Designing a minibinder for a bacterial D-alanyl-D-alanine dipeptidase

The target is a bacterial D-alanyl-D-alanine dipeptidase: MTNIIFEQIPIQENGEPLLCLAELGFILEPAYFNMGLSDDPNLYAREGVVKKLIQISNRLGEYRFKIWDPWRSREVQNNIYQKYWSELSTEHPEWDEDQLKDEVGKFVTVPDNPERVPPHATGGSVDLTLVDLDGNELDMGTCFDHFGAEAATLYYEEDGRDIAIRDNRRLLRQAMESAGFRSDEDEWWHFDYGNQLWAAQFGHDFAIYGEK

The starting design is a minibinder of 72 residues: MSIYELDKKIAKAKTKEELIEVFKEIDEFPDEVKELLKKLNVDLSVPVEDMSVEELDIIKVALEIYYKKINN

Modelled complex:
Amino acid sequence: MTNIIFEQIPIQENGEPLLCLAELGFILEPAYFNMGLSDDPNLYAREGVVKKLIQISNRLGEYRFKIWDPWRSREVQNNIYQKYWSELSTEHPEWDEDQLKDEVGKFVTVPDNPERVPPHATGGSVDLTLVDLDGNELDMGTCFDHFGAEAATLYYEEDGRDIAIRDNRRLLRQAMESAGFRSDEDEWWHFDYGNQLWAAQFGHDFAIYGEK
Amino acid sequence: MSIYELDKKIAKAKTKEELIEVFKEIDEFPDEVKELLKKLNVDLSVPVEDMSVEELDIIKVALEIYYKKINN
């Protein structure tokens, strides 16, 4: 999908608050707080996102959500961007700044452009996985925050790749899409609702969630 | 009905009809559940028969959180 630039979709903010995810029956693992990139161990998402996650969780049977990262401030976004930049520049000293910017941009929206709203800063994005009743993560083929081709949502759909991992990713994706979330192409753990990515995917004239 | 029997019925209820039937047996929701439902904008003054499946699912989860807490 290269024919629309999602940042150009106008936002008609609907006013839904950010709600704290504590004590709502989710397993919470505040990934960026644990990495030292955020100072707040609490996790937040837009009211509508929280309600959808609750609704899905009632239908997950023997599985539960583990949530790593929903809403994040621009400050946290910048810390993540700088982390990826540092890692990729170390791994690819041959890349110039334009290549680095393009590659980091596949996973982290540039945080310092005030005309661009990072998807997670809306409270409409969520990074999550599934765990069994003992709290063990389903094997999704990569860890959270994995930079690489294997993180792409449909990577395990190709013939000859691990069928159990494919089916686990399908389970997560189908559960989230059933409630109207957009699945990200590059990150199997990333889903959007209400923000510009969601609006672009489903052909809405407006996003309903702006920056919080 | 005992709190133990109600907890089991709530856990088993999945369909809209099943949820309505279980919730009608509750005389008064616990204060902690009422507060959580208010935070999530579920209006208990609406008869449960008139609620959406989404609203009924939220009530179910709020009750399960509460019962898990008091059974520990």
């Amino acid at each position: 999908m290269t024919n629309i630039i999602f940042e150009q979709i106008p936002i008609q903010e609907n006013g839904e608050p950010l709600l704290c995810l504590a004590e709502l029956g989710f397993i919470l693992e505040p990934a960026y707080f644990n990495m030292g990139l955020s100072d707040d161990p609490n996790l937040y998402a837009r009211e509508g996102v929280v309600k959808k996650l609750i609704q899905i969780s009632n239908r997950l049977g023997e599985y539960r959500f583990k949530i790593w990262d929903p809403w994040r401030s621009r400050e946290v976004q910048n810390n993540i961007y700088q982390k990826y930049w540092s890692e990729l520049s170390t791994e690819h000293p041959e890349w110039d700044e334009d290549q680095l910017k393009d590659e980091v941009g596949k996973f982290v929206t540039v945080p310092d452009n005030p005309e661009r709203v990072p998807p997670h800063a809306t409270g409409g994005s969520v990074d999550l996985t599934l765990v069994d009743l003992d709290g063990n993560e389903l094997d999704m083929g990569t860890c959270f925050d994995h930079f690489g081709a294997e993180a792409a949502t449909l990577y395990y759909e190709e013939d000859g790749r691990d069928i159990a991992i494919r089916d686990n990713r399908r389970l997560l994706r189908q559960a989230m899409e059933s409630a109207g979330f957009r699945s990200d192409e590059d990150e199997w753990w990333h889903f959007d609702y209400g923000n510009q990515l969601w609006a672009a995917q489903f052909g809405h004239d407006f996003a309903i969630y702006g920056e919080k | 009905m005992s709190i133990y029997e109600l907890d089991k019925k709530i856990a088993k209820a999945k369909t809209k009809e099943e949820l309505i039937e279980v919730f009608k047996e509750i005389d008064e929701f616990p204060d902690e559940v009422k507060e959580l439902l208010k935070k999530l904008n579920v209006d208990l003054s609406v008869p449960v028969e008139d609620m959406s499946v989404e609203e009924l699912d939220i009530i179910k989860v709020a009750l399960e959180i509460y019962y898990k807490k008091i059974n520990n």

None of these binders has been made or tested, so every structure and binding effect is a prediction.

Problem: With the starting design as the baseline, what does V61→F in the binder's fourth helix do?

Solution: It is predicted to improve binding greatly. Valine rests against target I54, while phenylalanine keeps that contact and also reaches target F26 and S57. The larger ring probably covers this mostly nonpolar patch more fully. Elsewhere, binder K39 gains contacts with target E23 and L24, and binder L40 loses a backbone hydrogen bond to target K51. This mutant becomes the baseline.

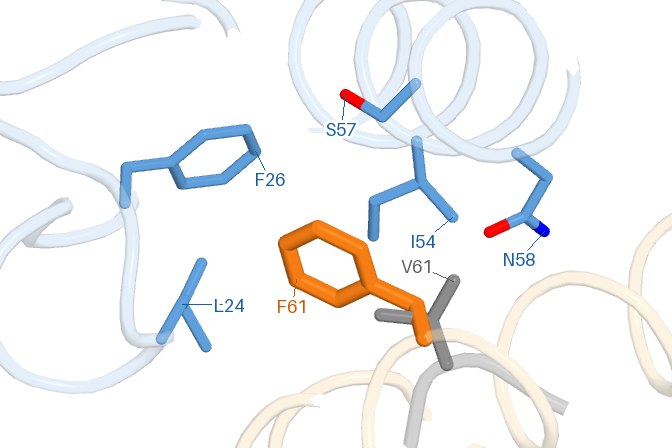
V61→F near target F26, I54 and S57, with the old side chain in gray, the new one in orange and target residues in blue. Dashes in these pictures mark polar contacts in a single prediction; the text counts only contacts that most of the models share.

Problem: How do D57→L and I58→Q, both in helix 4, affect the design?

Solution: The mutant scores far below the baseline and is dropped. Binder D57 normally hydrogen-bonds to target N58 and forms a salt bridge with R59, while binder I58 lies against target K51 and I54. The mutant cannot be placed reliably, so its contacts are unknown. Removing the charge or making a nonpolar contact polar could each be responsible.

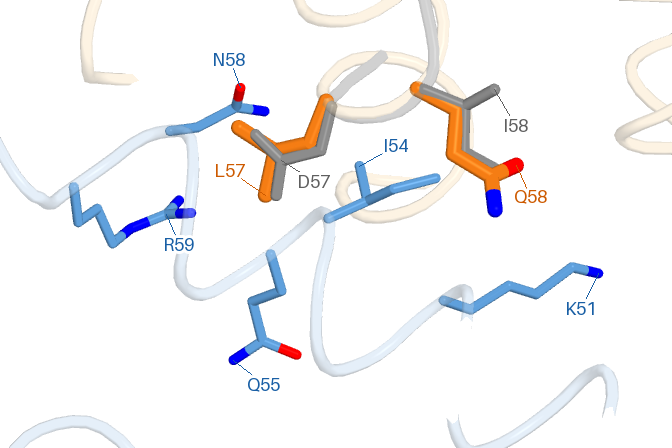
D57→L and I58→Q, overlaid on the baseline complex beside target K51, I54, N58 and R59.

Problem: What happens with S2→T, N41→G, F61→R and K68→N together?

Solution: They are predicted to impair binding, so the baseline stays. Binder R61 still meets target I54 and hydrogen-bonds to S57 and the L24 backbone, but it gives up the ring's contact with target F26. In a binder loop, G41 loses the hydrogen bond from asparagine to target E47. Either loss could matter, whereas binder positions 2 and 68 make no lasting contact before or after.

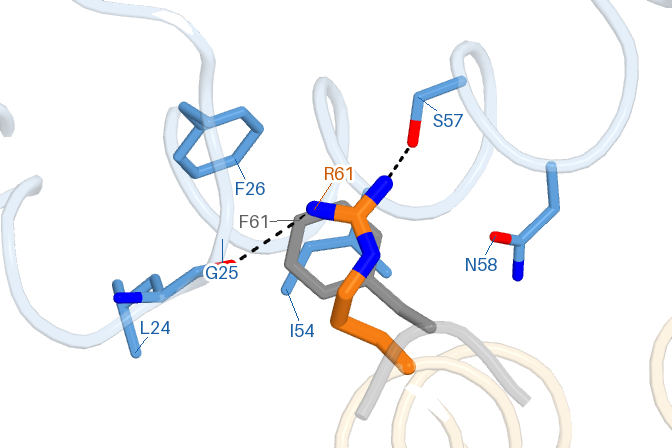
F61→R among target L24, F26, I54 and S57.

Problem: What is the effect of L40→G in helix 3?

Solution: This substitution is predicted to be damaging and is not kept. Leucine sits against target L24, which glycine only grazes. Contacts from binder K39 to target L24 and from binder I58 to target K51 also disappear. Leucine probably supplies useful nonpolar surface, and glycine may loosen the helix as well.

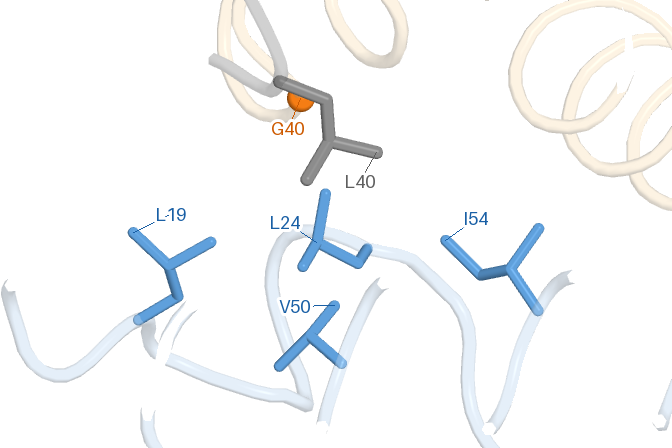
L40→G near target L19, L24, V50 and I54.

Problem: How does the design respond to K14→E, E54→G, D57→N and F61→Q?

Solution: The set is predicted to impair binding severely and is discarded. In the baseline, binder E54 and D57 form salt bridges with target K51 and R59 respectively, binder K14 brushes target R59, and the F61 ring covers the patch around target I54. No dependable arrangement emerges for the mutant. Losing those acids and the ring is a plausible cause, but their effects cannot be separated.

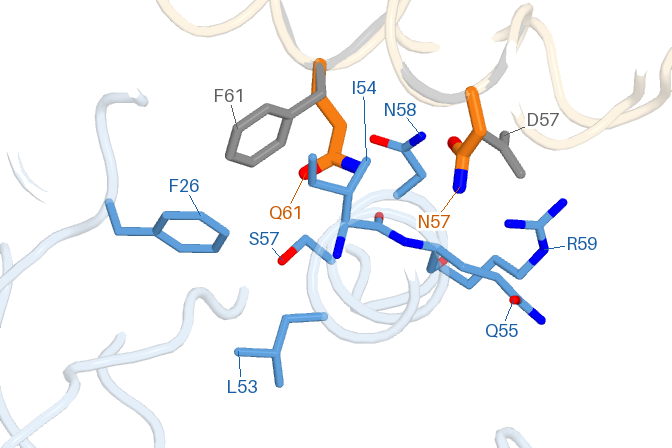
F61→Q and D57→N, overlaid on the baseline complex near target F26, I54, N58 and R59.

Problem: What comes of V53→F, E54→G, D57→I and I58→M, all in helix 4?

Solution: This mutant scores far below the baseline, which stands. The binder settles differently on the target, without the salt bridges from E54 and D57. Binder F53 skims target E23, and G54 makes a backbone hydrogen bond to it. Binder I57 lightly touches target L19 and L24, while binder M58 meets target L24 and I54. The shift suggests that the original acids help position the helix.

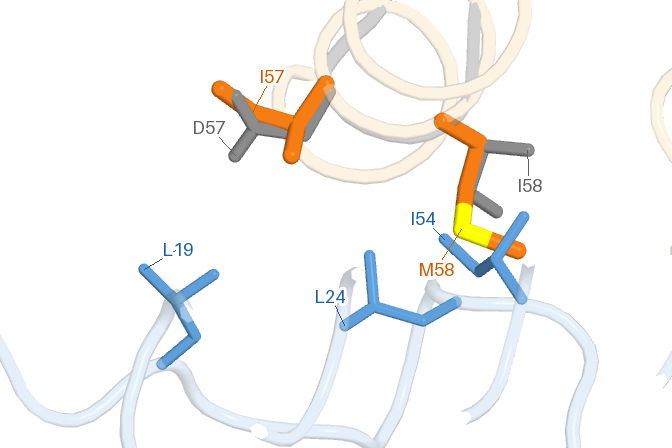
I58→M and D57→I near target L19, L24 and I54, with the old binder overlaid on the new arrangement.

Problem: Where does D7→E in helix 1 leave the design?

Solution: It is predicted to be tolerated, with essentially no change. Neither acid holds a steady contact with the target, and the charge is the same, so there is probably little to disturb. The baseline keeps D7.

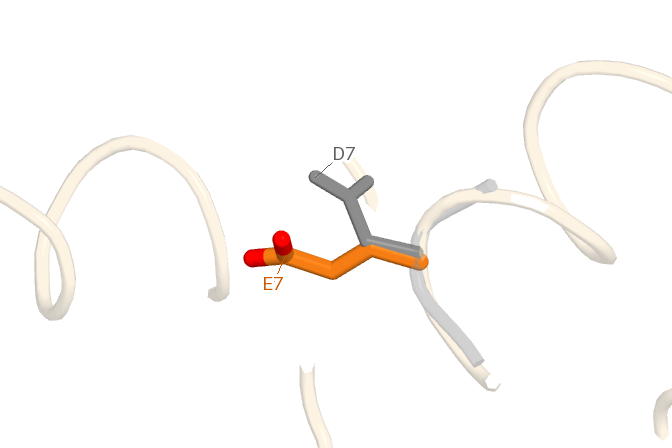
D7→E, with no target residue close enough to be drawn.

Problem: What about D57→Y and K60→Y in helix 4?

Solution: The pair is predicted to be highly damaging and is set aside. Binder Y60 lies against target N58, as lysine does. Binder Y57 contacts target Q55 and N58 and retains a backbone hydrogen bond to N58, but it loses aspartate's other hydrogen bond there and the salt bridge to R59. The bridge from binder E54 to target K51 also goes. Aromatic bulk seems a poor replacement for these polar interactions.

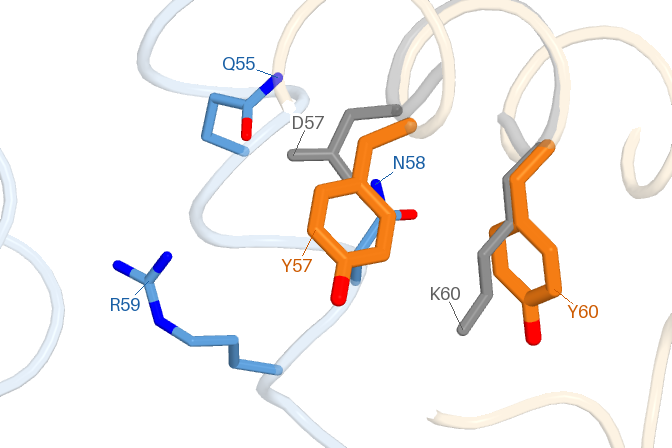
D57→Y and K60→Y beside target Q55, N58 and R59.

Problem: How does L40→R in helix 3 fare?

Solution: It scores far below the baseline, so L40 stays. Leucine contacts target L24, but with arginine there is no trustworthy model of the complex. A long, charged side chain probably suits this nonpolar spot badly. Together with the glycine mutant, this suggests that position 40 needs hydrophobic bulk.

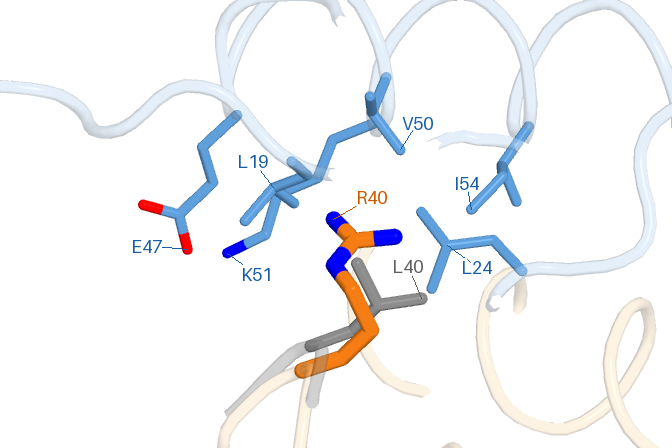
L40→R, overlaid on the baseline complex near target L24, V50, K51 and I54.

Problem: What do L6→M, L19→M, L36→A and K39→I do to the binder?

Solution: Together they are predicted to be advantageous, and all four enter the baseline. In helix 3, I39 gives up lysine's salt bridge with target E23 but stays against E23 and L24 and adds target L19. Binder A36 retains only a light touch on target L24. Binder M19 now grazes target R59, and binder position 6 still has no steady contact. A better nonpolar fit at position 39 is a reasonable explanation, though no mutant isolates it.

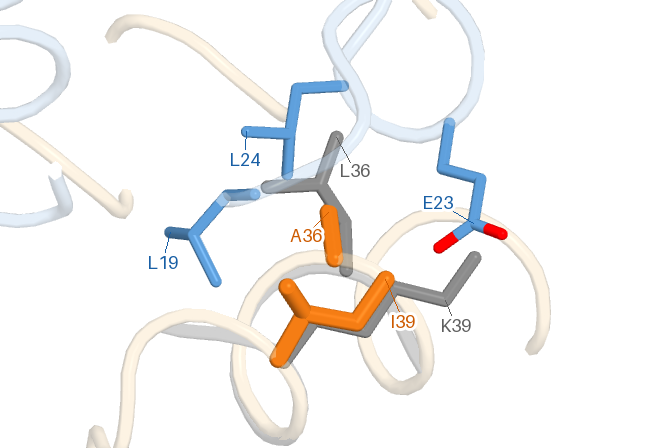
K39→I and L36→A beside target L19, E23 and L24.

Problem: What follows from I3→S and A11→H in helix 1?

Solution: The mutant scores about level with the baseline and is not adopted. Neither original residue has a steady target contact, nor does S3. Binder H11 adds a hydrogen bond to target R64, while binder I39 loses its contact with target E23. An extra hydrogen bond need not make a better design overall.

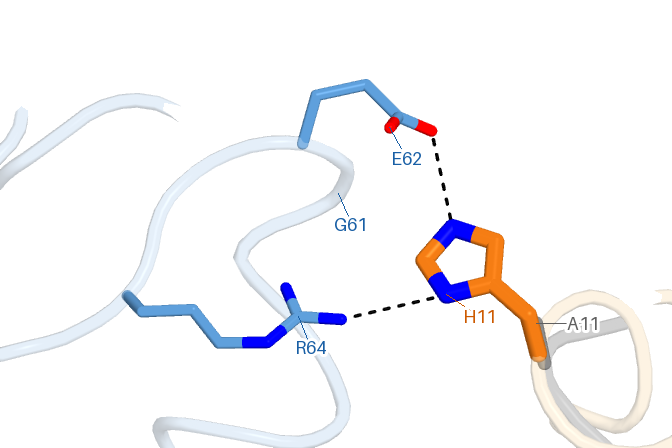
A11→H near target G61, E62 and R64.

Problem: How do L37→A in helix 3 and V53→L in helix 4 work out?

Solution: This mutant scores above the baseline and replaces it. Binder position 37 has no lasting target contact with either side chain, and position 53 only skims target R59 in both cases. Binder E54 gains close contact with target K51, but binder N41 loses its hydrogen bond to target E47, and binder I58 loses its packing against target K51 and I54. These contacts do not explain the gain.

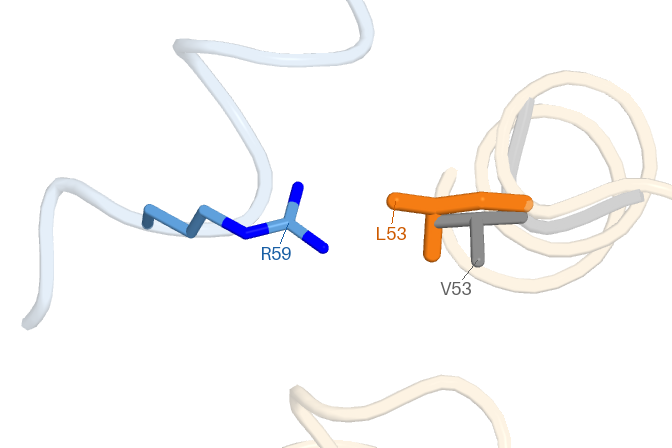
V53→L near target R59.

Problem: What does K14→G, in a binder loop, change?

Solution: The substitution is predicted to be tolerated, neither helping nor hurting appreciably. Glycine makes the same backbone hydrogen bond to target R59 as lysine, which probably explains why the side chain is dispensable. The baseline retains K14.

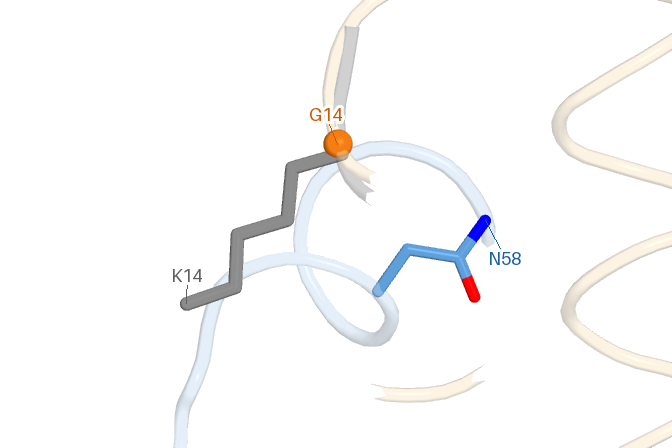
K14→G near target N58.

Problem: What is the result of F61→T in helix 4?

Solution: It is predicted to impair binding greatly, so F61 stays. Threonine hydrogen-bonds to target N58 but loses the ring's contacts with target F26, I54 and S57. Binder I39 also loses contact with target E23, and binder L40 with target L24, although hydrogen bonds to target E47 and K51 return. As a lone substitution, this supports the idea that a small polar group cannot replace the ring's broad surface.

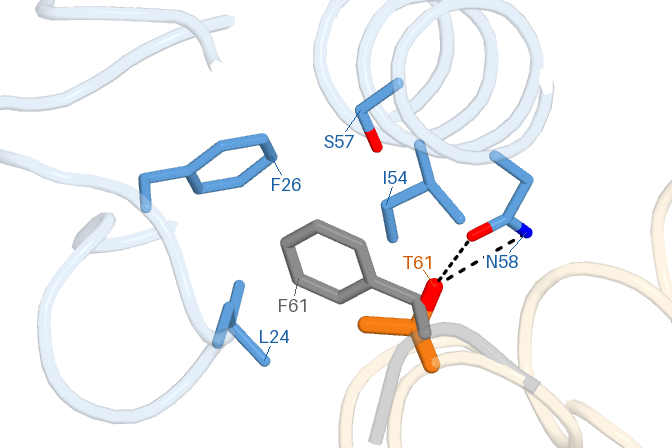
F61→T among target F26, I54, S57 and N58.

Problem: How does a mutant with K14→V, A36→L, K60→Q and E64→P compare?

Solution: It scores below the baseline and is not carried forward. Binder V14 keeps the backbone hydrogen bond to target R59, and binder L36 restores fuller contact with target L24. Binder Q60 stays against target N58 but no longer hydrogen-bonds to its backbone, and binder P64 loses glutamate's salt bridge to target R64. These polar losses may be the cause, and proline could also distort helix 4.

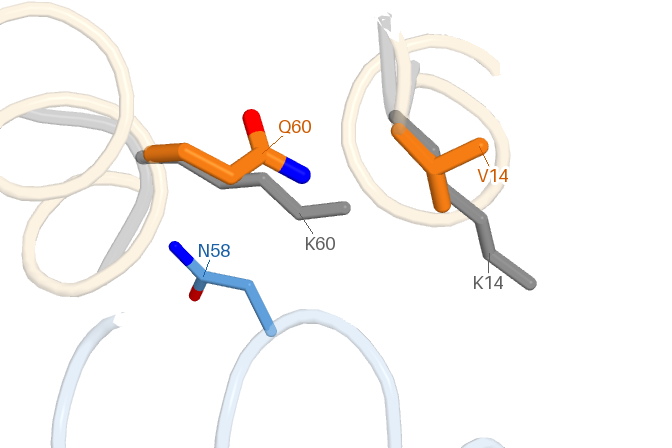
K14→V and K60→Q near target N58.

Problem: What happens when I39→K is paired with F61→R?

Solution: The combination is predicted to be very damaging, and the baseline holds. Where isoleucine lies against target L19, E23 and L24, lysine only brushes L19. Binder R61 contacts target L24 and I54 and hydrogen-bonds to S57, N58 and the L24 backbone, yet again misses F26. The new hydrogen bonds apparently fail to make up for the nonpolar contacts lost across both sites.

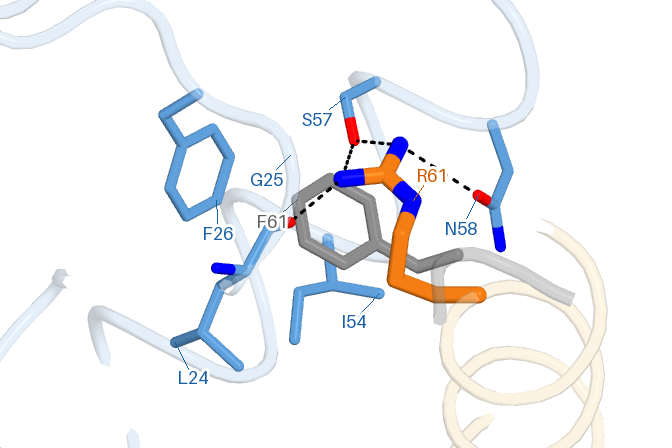
F61→R among target L24, F26, I54, S57 and N58.

The best design overall carries L6→M, L19→M, L36→A, L37→A, K39→I, V53→L and V61→F. It scores far above the starting design, and its interface is predicted with confidence.

Its sequence is: MSIYEMDKKIAKAKTKEEMIEVFKEIDEFPDEVKEAAKILNVDLSVPVEDMSLEELDIIKFALEIYYKKINN

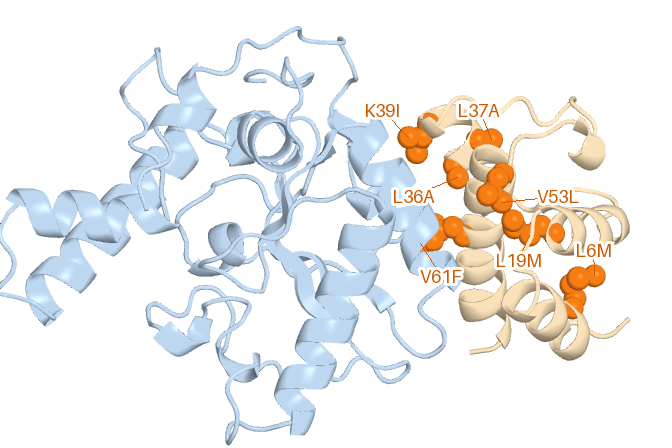
The final complex, with the target in pale blue, the binder in pale orange and side chains that differ from the start as orange spheres.

For this target, the predictions favor nonpolar contacts from binder helices 3 and 4, supported by matched charges. The clearest preferences are an aromatic ring at binder position 61, against target F26, I54 and S57, and a hydrophobic side chain such as leucine at binder position 40, against target L24, V50 and K51. Isoleucine at binder position 39 appears to suit target L19 and L24, though that evidence comes from combined substitutions.

Among the polar contacts, the predictions favor keeping binder E54, D57 and E64 as acids opposite target K51, R59 and R64 respectively, with binder D57 and K60 hydrogen-bonding to target N58. None of these is changed alone, so their individual worth is less certain. Binder position 14 holds target R59 through a backbone hydrogen bond and does not need lysine. The changes to avoid are small or polar side chains at 61, glycine or arginine at 40, and probably the removal of helix 4's acids or the introduction of proline there.